# Side-chain replacements in a minibinder against an alphaproteobacterial transposase

The binding site on this transposase from Alphaproteobacteria posed a problem of mixed chemistry. Its helices presented hydrophobic and aromatic side chains among many arginines and lysines, beside a short glycine-containing loop. A binder had to cover the nonpolar surface while accommodating the charges around it.

Target sequence: MADFVSRYRQLSHMIVQEKNRREKASGQTKDWVEESLNFLLDQRQTVVDAMTACLKADADLGRKAEVLMSLKGIGLRTACFILADLPELGHMDKGKIAKLVGVAPLNRDSGLMRGKRMIAGGRRHLRDALYVAALPAIRFDPDMKAFFQRLKQKGKPSKVALVAVMRKMIIILNARIRDANATVLDT

Starting binder sequence: DDDDDDEEDRALLKIFVKMMKSDIAYKLMKEEMRFNQSDSTDPEESKYISSLVKKFARLWKEKKR

Backbone model:
């Protein structure tokens, strides 16, 4: 999963760069850029298909993805990103979760994941995935909506309330994965 | 109450705009939001995310001026 997600992100960066070149290109050069762009889009779709196949082939990973998607705002690709960036999910203590979210707005390494490469890359990508998921969660998940509204009623700035929601989402997902793991072990 | 939600959504999206360090970063974030939209099985959630993408793009364009 982690290798597929890494490739997906590499292709996405190349696709954005090629779209930028298309905007500036003309004539035959634009046709060549369009061909390259279509190839990159096809390759990325192949990686998405491989990610989906990986979830079907690994019952434990597929079960974790379903648990993640039970939270409003988390779709299949976001679930795959979380599983790749945060393989310790379900085994994290509250101190690790607090440090992870507490450094999200800062560009400082905290050592929370204990892997230097994971901390630098995983923290940024995980933060972005949680930001993207948090907005629909605040509107469509009753618990996240009530929590966000309570913080706003206390006069918290929007950024502070949003970061608190992201922290709560990680805490909930960690507990749900842990509980799902315990259920599998008992059967 | 829709107008209050719209103002809050704009405030939250301005946070995203401030986090975007480059035009490439903005385009990658917008693409991630669109994928989150297409992966949604709830039509109301999908419509909401579509509106967020449009607002995000509008706020980005305003910031670049």
């Amino acid at each position: 999963m982690a290798d597929f997600v890494s490739r997906y992100r590499q292709l996405s960066h190349m696709i954005v760069q090629e779209k930028n070149r298309r905007e500036k290109a003309s004539g035959q050069t634009k046709d060549w850029v369009e061909e390259s762009l279509n190839f990159l889009l096809d390759q990325r779709q192949t990686v998405v298909d491989a990610m989906t196949a990986c979830l079907k082939a690994d019952a434990d990973l597929g079960r974790k993805a379903e648990v993640l998607m039970s939270l409003k705002g988390i779709g299949l690709r976001t679930a795959c990103f979380i599983l790749a960036d945060l393989p310790e999910l379900g085994h994290m203590d509250k101190g690790k979760i607090a440090k992870l979210v507490g450094v999200a707005p800062l560009n400082r390494d905290s050592g929370l994941m204990r892997g230097k490469r994971m901390i630098a890359g995983g923290r940024r990508h995980l933060r972005d995935a949680l930001y993207v998921a948090a907005l629909p969660a605040i509107r469509f998940d009753p618990d996240m909506k009530a929590f966000f509204q309570r913080l706003k009623q206390k006069g918290k700035p929007s950024k502070v309330a949003l970061v608190a929601v992201m922290r709560k989402m990680i805490i909930i997902l960690n507990a749900r994965i842990r509980d799902a793991n315990a259920t599998v072990l008992d059967t | 109450d829709d107008d209050d939600d719209d103002e809050e959504d704009r405030a939250l999206l301005k946070i995203f705009v401030k986090m975007m360090k480059s035009d490439i970063a903005y385009k990658l974030m917008k693409e991630e939001m669109r994928f989150n939209q297409s992966d949604s099985t709830d039509p109301e959630e999908s419509k909401y995310i579509s509106s967020l993408v449009k607002k995000f793009a509008r706020l980005w364009k305003e910031k670049k001026r």

All structures and outcomes were computed by structure prediction rather than measured, and real binding may differ. The 65-residue minibinder met the target with three helices. Each variant was made from, and compared with, the best design so far, called the current lead.

## 1. Binder positions 28, 35 and 39

Carrying Leu28 to Phe, Phe35 to Leu and Asp39 to Asn, all in helix 2, the binder was predicted to bind worse than the starting design. Phe28 only grazed the target's His13 and Val16, where leucine had packed, and Leu35 no longer reached the target's Tyr8. Asp39 had held the target's Arg77 through a salt bridge and a backbone hydrogen bond, whereas neutral Asn39 made no lasting contact. Any of these losses could have contributed.

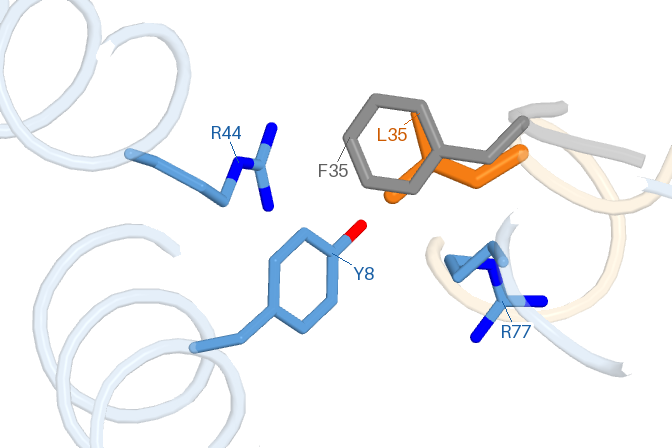
Phe35 to Leu beside target Tyr8, Arg44 and Arg77, with the old side chain gray, the new one orange and target residues blue. In every panel, a dashed line is a polar contact in that particular model; the text follows the consensus of the predictions, so the two can differ.

## 2. Binder positions 28 and 52

Leu28 to Gly in helix 2, with Leu52 to Phe in helix 3, had a roughly neutral influence on predicted binding. Glycine gave up the packing on the target's Ser12, His13 and Val16, while Phe52 kept leucine's contact with the target's Leu135. Either the Leu28 contacts mattered little or other changes offset their loss. The starting design remained the current lead.

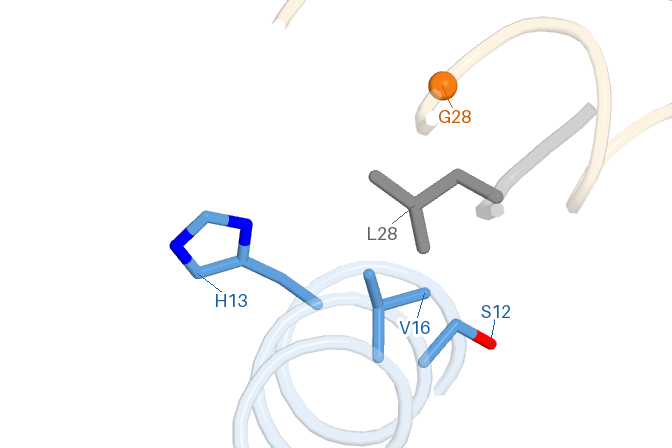
Leu28 to Gly beside target Ser12, His13 and Val16.

## 3. Binder positions 5, 19 and 29

Binding was modelled for Asp5 to Gln, Met19 to Leu and Met29 to Lys, which together hurt it. In helix 1, Gln5 settled against the target's Arg139 and Leu19 stayed on its Tyr131. In helix 2, Lys29 added the target's Val132 to an existing contact with Asp128. The cost may have arisen elsewhere, since the binder's Asp9 lost its salt bridge to Arg139 and its Asn36 lost a hydrogen bond to the target's Gly73 backbone.

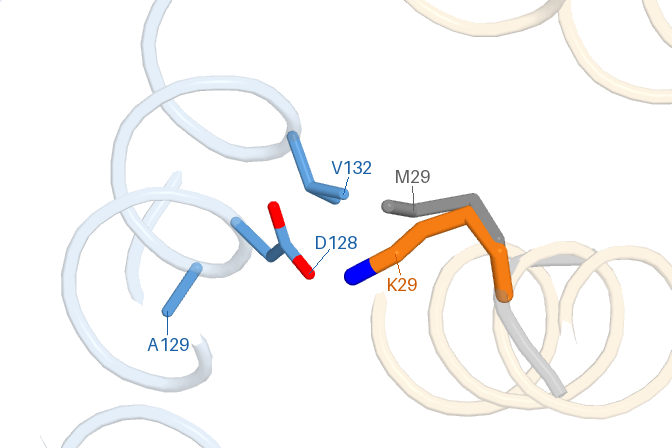
Met29 to Lys beside target Asp128, Ala129 and Val132.

## 4. Binder positions 23 and 24

The next variant introduced Asp23 to Arg and Ile24 to Thr in helix 2, leaving predicted binding essentially unchanged. Asp23 had scarcely met the target, whereas arginine formed a salt bridge with the target's Glu23. Threonine, branched like isoleucine, still packed on the target's Val16. The new ion pair brought no evident net benefit, and neither replacement was kept.

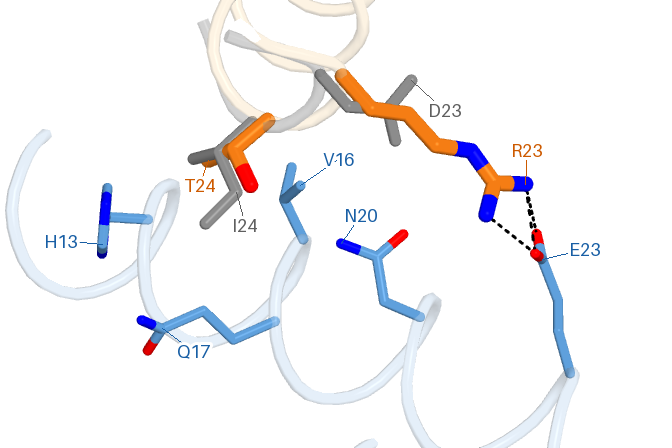
Asp23 to Arg and Ile24 to Thr beside target His13, Val16, Gln17, Asn20 and Glu23.

## 5. Binder positions 16, 19 and 35

Following Phe16 to Val, Met19 to Gln and Phe35 to Ser, predicted binding was enhanced. The binder's Val16 and Gln19 both stayed on the target's Tyr131, although valine no longer reached Leu135. Ser35 gave up the ring's packing on the target's Tyr8 and Arg44 but gained a backbone hydrogen bond with Arg77. The binder's Ile15 also reached the target's Leu162, and its Met29 reached Tyr131. Removing the rings may have let the helices seat better, though no replacement was isolated. This variant became the current lead.

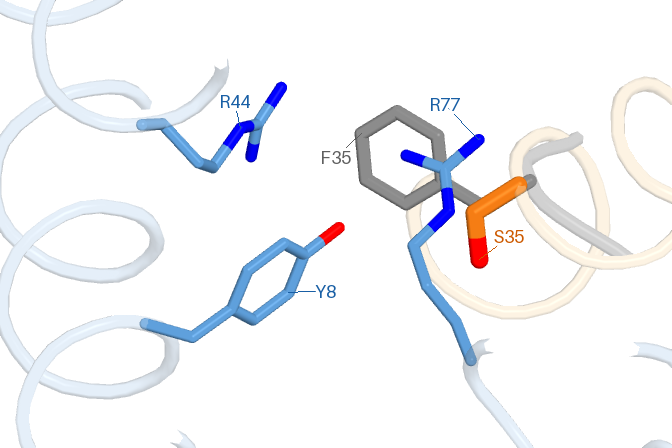
Phe35 to Ser beside target Tyr8, Arg44 and Arg77.

## 6. Binder positions 12, 16 and 52

With Leu12 to Lys, Val16 to Phe and Leu52 to Val, the binder was expected to bind worse than the current lead. In helix 1, Leu12 had occupied a largely hydrophobic patch formed by the target's Leu135, Phe148, Ser158 and Leu162. Lysine kept most of that packing but brought a charge to it, probably at a cost. Phe16 regained Leu135, while the shorter Val52 nearly lost it.

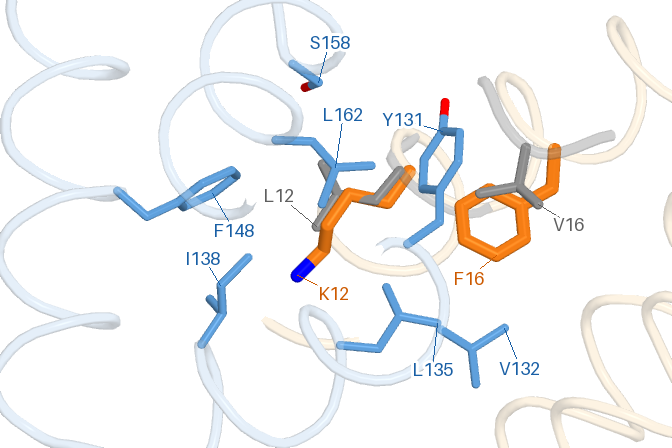
Leu12 to Lys and Val16 to Phe beside target Tyr131, Val132, Leu135, Ile138, Phe148, Ser158 and Leu162.

## 7. Binder positions 12, 23 and 44

Leu12 to Gln, Asp23 to Ala and Glu44 to Tyr strongly disfavored binding in the model. The pose shifted, and Gln12 lay against the target's Gly102, away from the hydrophobic patch. Ala23 made no steady contact, and Tyr44 in helix 3 only brushed the target's Phe140, on which glutamate had packed. A polar amide at position 12 plausibly removed an anchor.

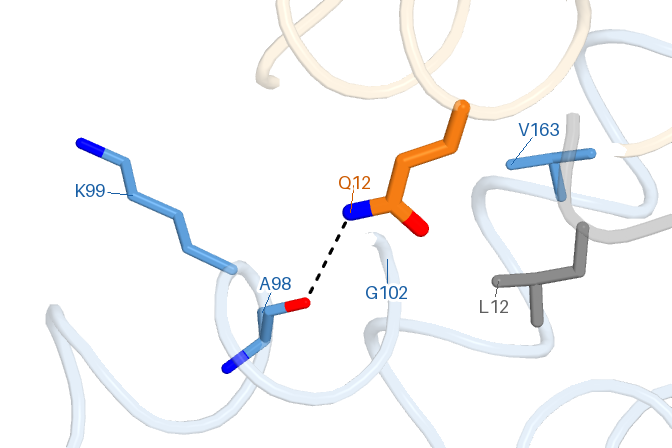
Leu12 to Gln, with the old binder laid onto the new pose, beside target Ala98, Lys99, Gly102 and Val163.

## 8. Binder positions 8 and 39

Glu8 to Ile and Asp39 to Glu were evaluated together and greatly hurt predicted binding. Ile8 in helix 1 retained the target's Phe148 but lost the packing on Lys152 and the hydrogen bond to Ser158. Glu39 preserved the salt bridge to the target's Arg77, yet moved from Gly75 onto Leu76, and the binder's Ser35 lost its backbone hydrogen bond. The extra methylene may have been too long for this site.

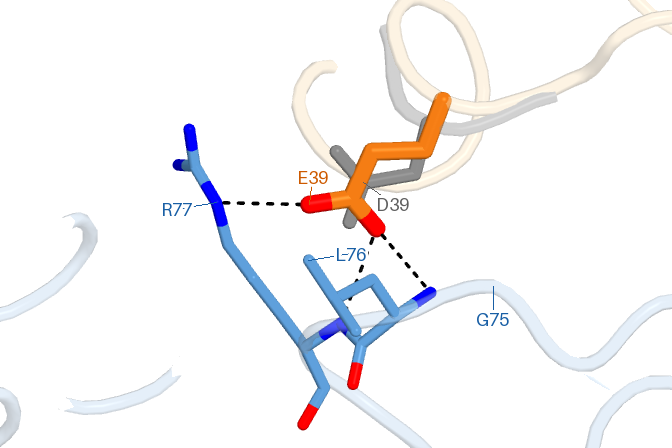
Asp39 to Glu beside target Gly75, Leu76 and Arg77.

## 9. Binder positions 21 and 33

Lys21 to Pro and Met33 to Glu came next, and predicted binding fell sharply. No reliable pose emerged, so contacts could not explain the result. Lys21, in the loop after helix 1, had made no steady target contact, and Met33 had only skimmed the target's Val132. Proline may have distorted the turn, or glutamate may have placed a charge in nonpolar surroundings.

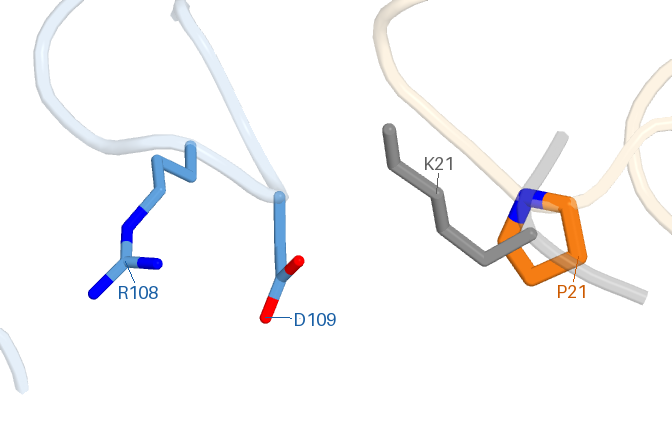
Lys21 to Pro, with the variant laid onto the earlier design's pose, shown with target Arg108 and Asp109.

## 10. Binder positions 12, 28 and 48

Following Leu12 to Lys, Leu28 to Phe and Tyr48 to Phe, predicted binding was greatly reduced. Lys12 lost the target's Ser158 and Leu162 while gaining Ile138, and Phe28 lost the target's His13. Phe48 in helix 3 preserved tyrosine's packing on the target's Pro136, Arg139 and Phe140. The result again suggested that charge suited position 12 poorly, without isolating it.

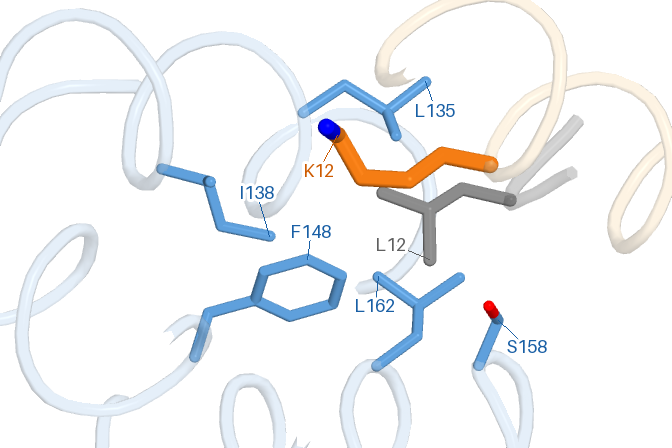
Leu12 to Lys beside target Leu135, Ile138, Phe148, Ser158 and Leu162.

## 11. Binder positions 33, 35 and 38

Bearing Met33 to Trp, Ser35 to Tyr and Ser38 to Trp in helix 2, the binder was predicted to bind worse than the current lead. Trp33 packed on the target's Val132 and Leu135, and Trp38 covered its Lys72 to Ile74, Pro136 and Phe140, far exceeding the reach of the old side chains. However, the binder's Tyr35 and Asp39 lacked the earlier backbone hydrogen bonds with the target's Arg77. The added bulk apparently disturbed that polar fit.

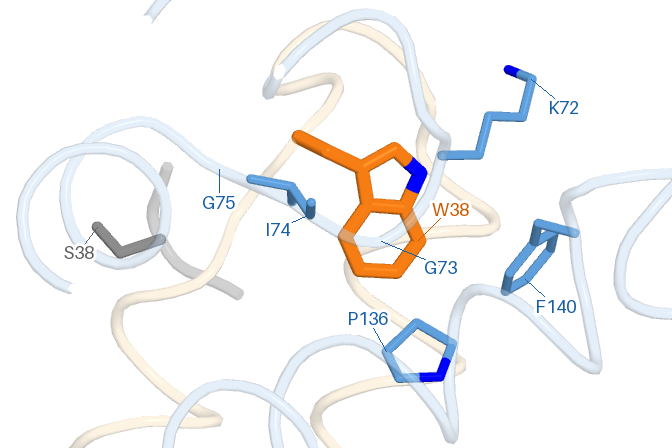
Ser38 to Trp, with the old binder laid onto the new pose, beside target Lys72, Gly73, Ile74, Gly75, Pro136 and Phe140.

## 12. Binder positions 25 and 45

Ala25 to Gln in helix 2, with Glu45 to Met in helix 3, favored predicted binding. Gln25 made only a glancing contact with the target's Arg124. Glu45 had packed on the target's Phe140 alone, whereas methionine also reached Lys72, Gly73 and Pro136. A flexible, uncharged chain plausibly suited this recess, despite the loss of the salt bridge between the binder's Asp42 and Lys72. Both replacements were carried forward in the new current lead.

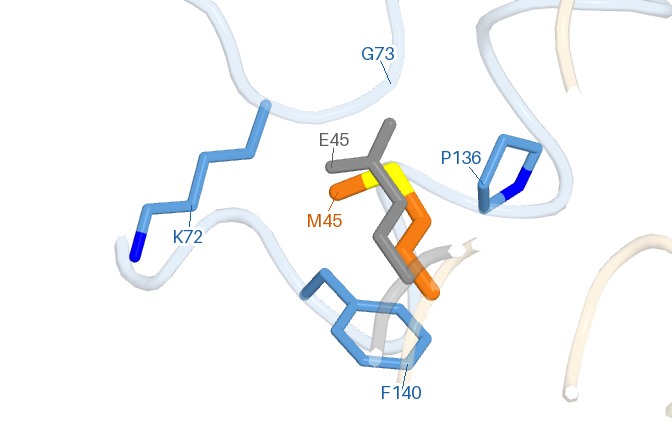
Glu45 to Met beside target Lys72, Gly73, Pro136 and Phe140.

## 13. Binder positions 35, 45 and 48

Binding was computed for Ser35 to Arg, Met45 to Leu and Tyr48 to Arg, which hurt it severely. Arg35 approached the target's Arg44 and Arg77, while Arg48 lay near its Arg139 and lost Pro136, making repulsion a likely cause. The branched Leu45 retained only the target's Phe140, suggesting that reach mattered there as well as hydrophobicity.

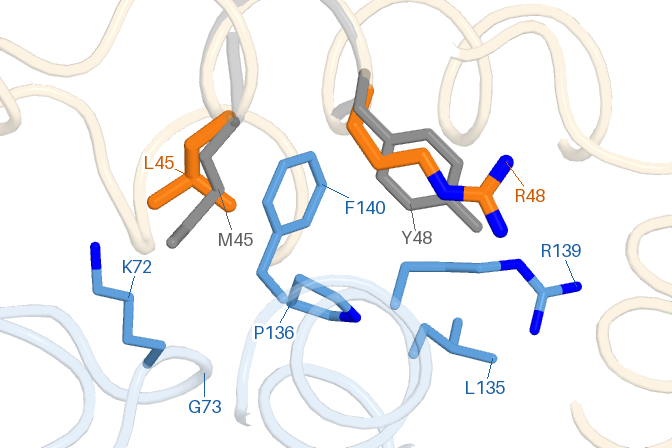
Tyr48 to Arg and Met45 to Leu beside target Lys72, Gly73, Leu135, Pro136, Arg139 and Phe140.

## 14. Binder positions 9, 12 and 48

Another variant combined Asp9 to Ser, Leu12 to Phe and Tyr48 to Gln, and its predicted binding declined. Phe12 extended leucine's packing to the target's Ile138 and Ala161, but the binder's Glu8 lost its bonds to the target's Lys152 and Ser158. Ser9 gave up the salt bridge to the target's Arg139, and Gln48 kept only Phe140. These losses seemingly outweighed any benefit of fuller packing.

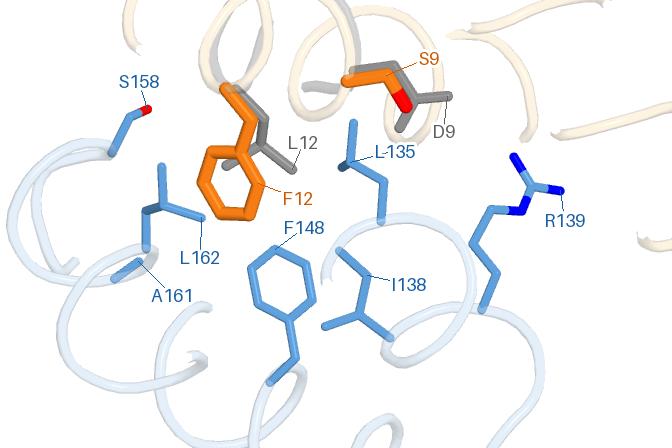
Leu12 to Phe and Asp9 to Ser beside target Leu135, Ile138, Arg139, Phe148, Ser158, Ala161 and Leu162.

## 15. Binder positions 24 and 48

Following Ile24 to Tyr and Tyr48 to Phe, predicted binding was reduced. Tyr24 added a hydrogen bond to the target's His13 and packing on its Val16, and Phe48 kept the same partners as tyrosine. The binder's Gln19 lost a hydrogen bond to the target's Arg127, but the contacts otherwise offered little explanation.

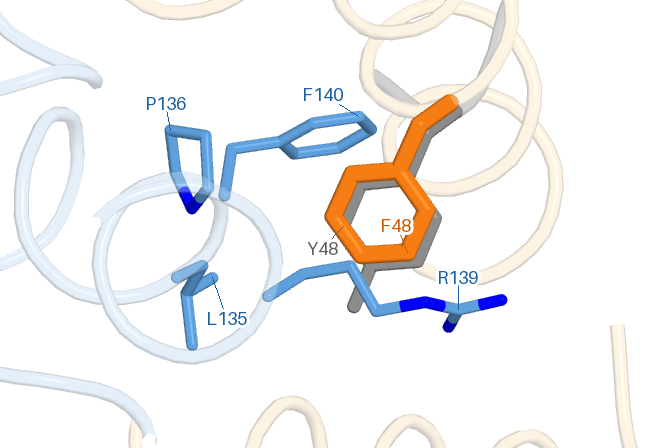
Tyr48 to Phe beside target Leu135, Pro136, Arg139 and Phe140.

## 16. Binder positions 24 and 39

Carrying Ile24 to Tyr and Asp39 to Glu, the binder was predicted to bind far worse than the current lead. Tyr24 again hydrogen-bonded to the target's His13, and Glu39 kept the Arg77 salt bridge while adding contact with the target's Leu76. Elsewhere, the binder's Met29 left the target's Tyr131 and its Glu32 left Phe81. Both Glu39 variants fared badly, consistent with a longer acid displacing helix 2, although it was never tested alone.

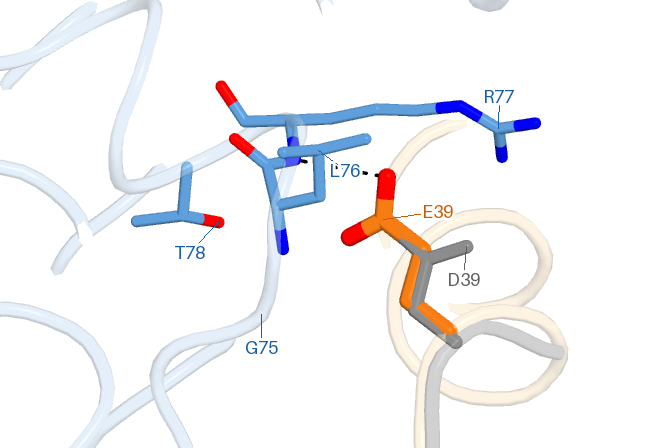
Asp39 to Glu beside target Gly75, Leu76, Arg77 and Thr78.

## The best design and the preferences of the site

Variant 12 was the best overall and was predicted to bind far better than the starting design, with a confidently modelled interface. It carried Phe16 to Val, Met19 to Gln, Ala25 to Gln, Phe35 to Ser and Glu45 to Met.

Final binder sequence: DDDDDDEEDRALLKIVVKQMKSDIQYKLMKEEMRSNQSDSTDPEMSKYISSLVKKFARLWKEKKR

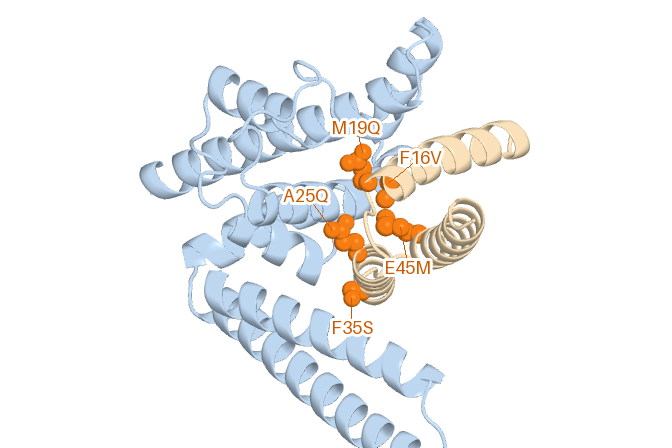
The final complex, with the target pale blue, the binder pale orange and side chains differing from the start as orange spheres.

Because replacements were always combined, the preferences of individual positions remained inferences. In helix 1, the predictions favored leucine at position 12 against the target's Leu135, Phe148 and Leu162, flanked by the acids Glu8 and Asp9 facing the target's Lys152 and Arg139. The binder's Val16 and Gln19 suited the target's Tyr131. In helix 2, they favored a small serine at position 35 and a short aspartate at 39, both engaging the target's Arg77. In helix 3, they favored flexible Met45 and aromatic Tyr48 over the target's Pro136 and Phe140. Binder positions 23, 28 and 52 each tolerated change in at least one variant.

The predictions disfavored polar or charged residues at binder position 12, neutralizing or lengthening Asp39, arginines facing the target's own arginines, and the pairing of Pro21 with Glu33. Large aromatic additions that widened contact while disrupting the bonds to the target's Arg77 or Lys152 also fared poorly.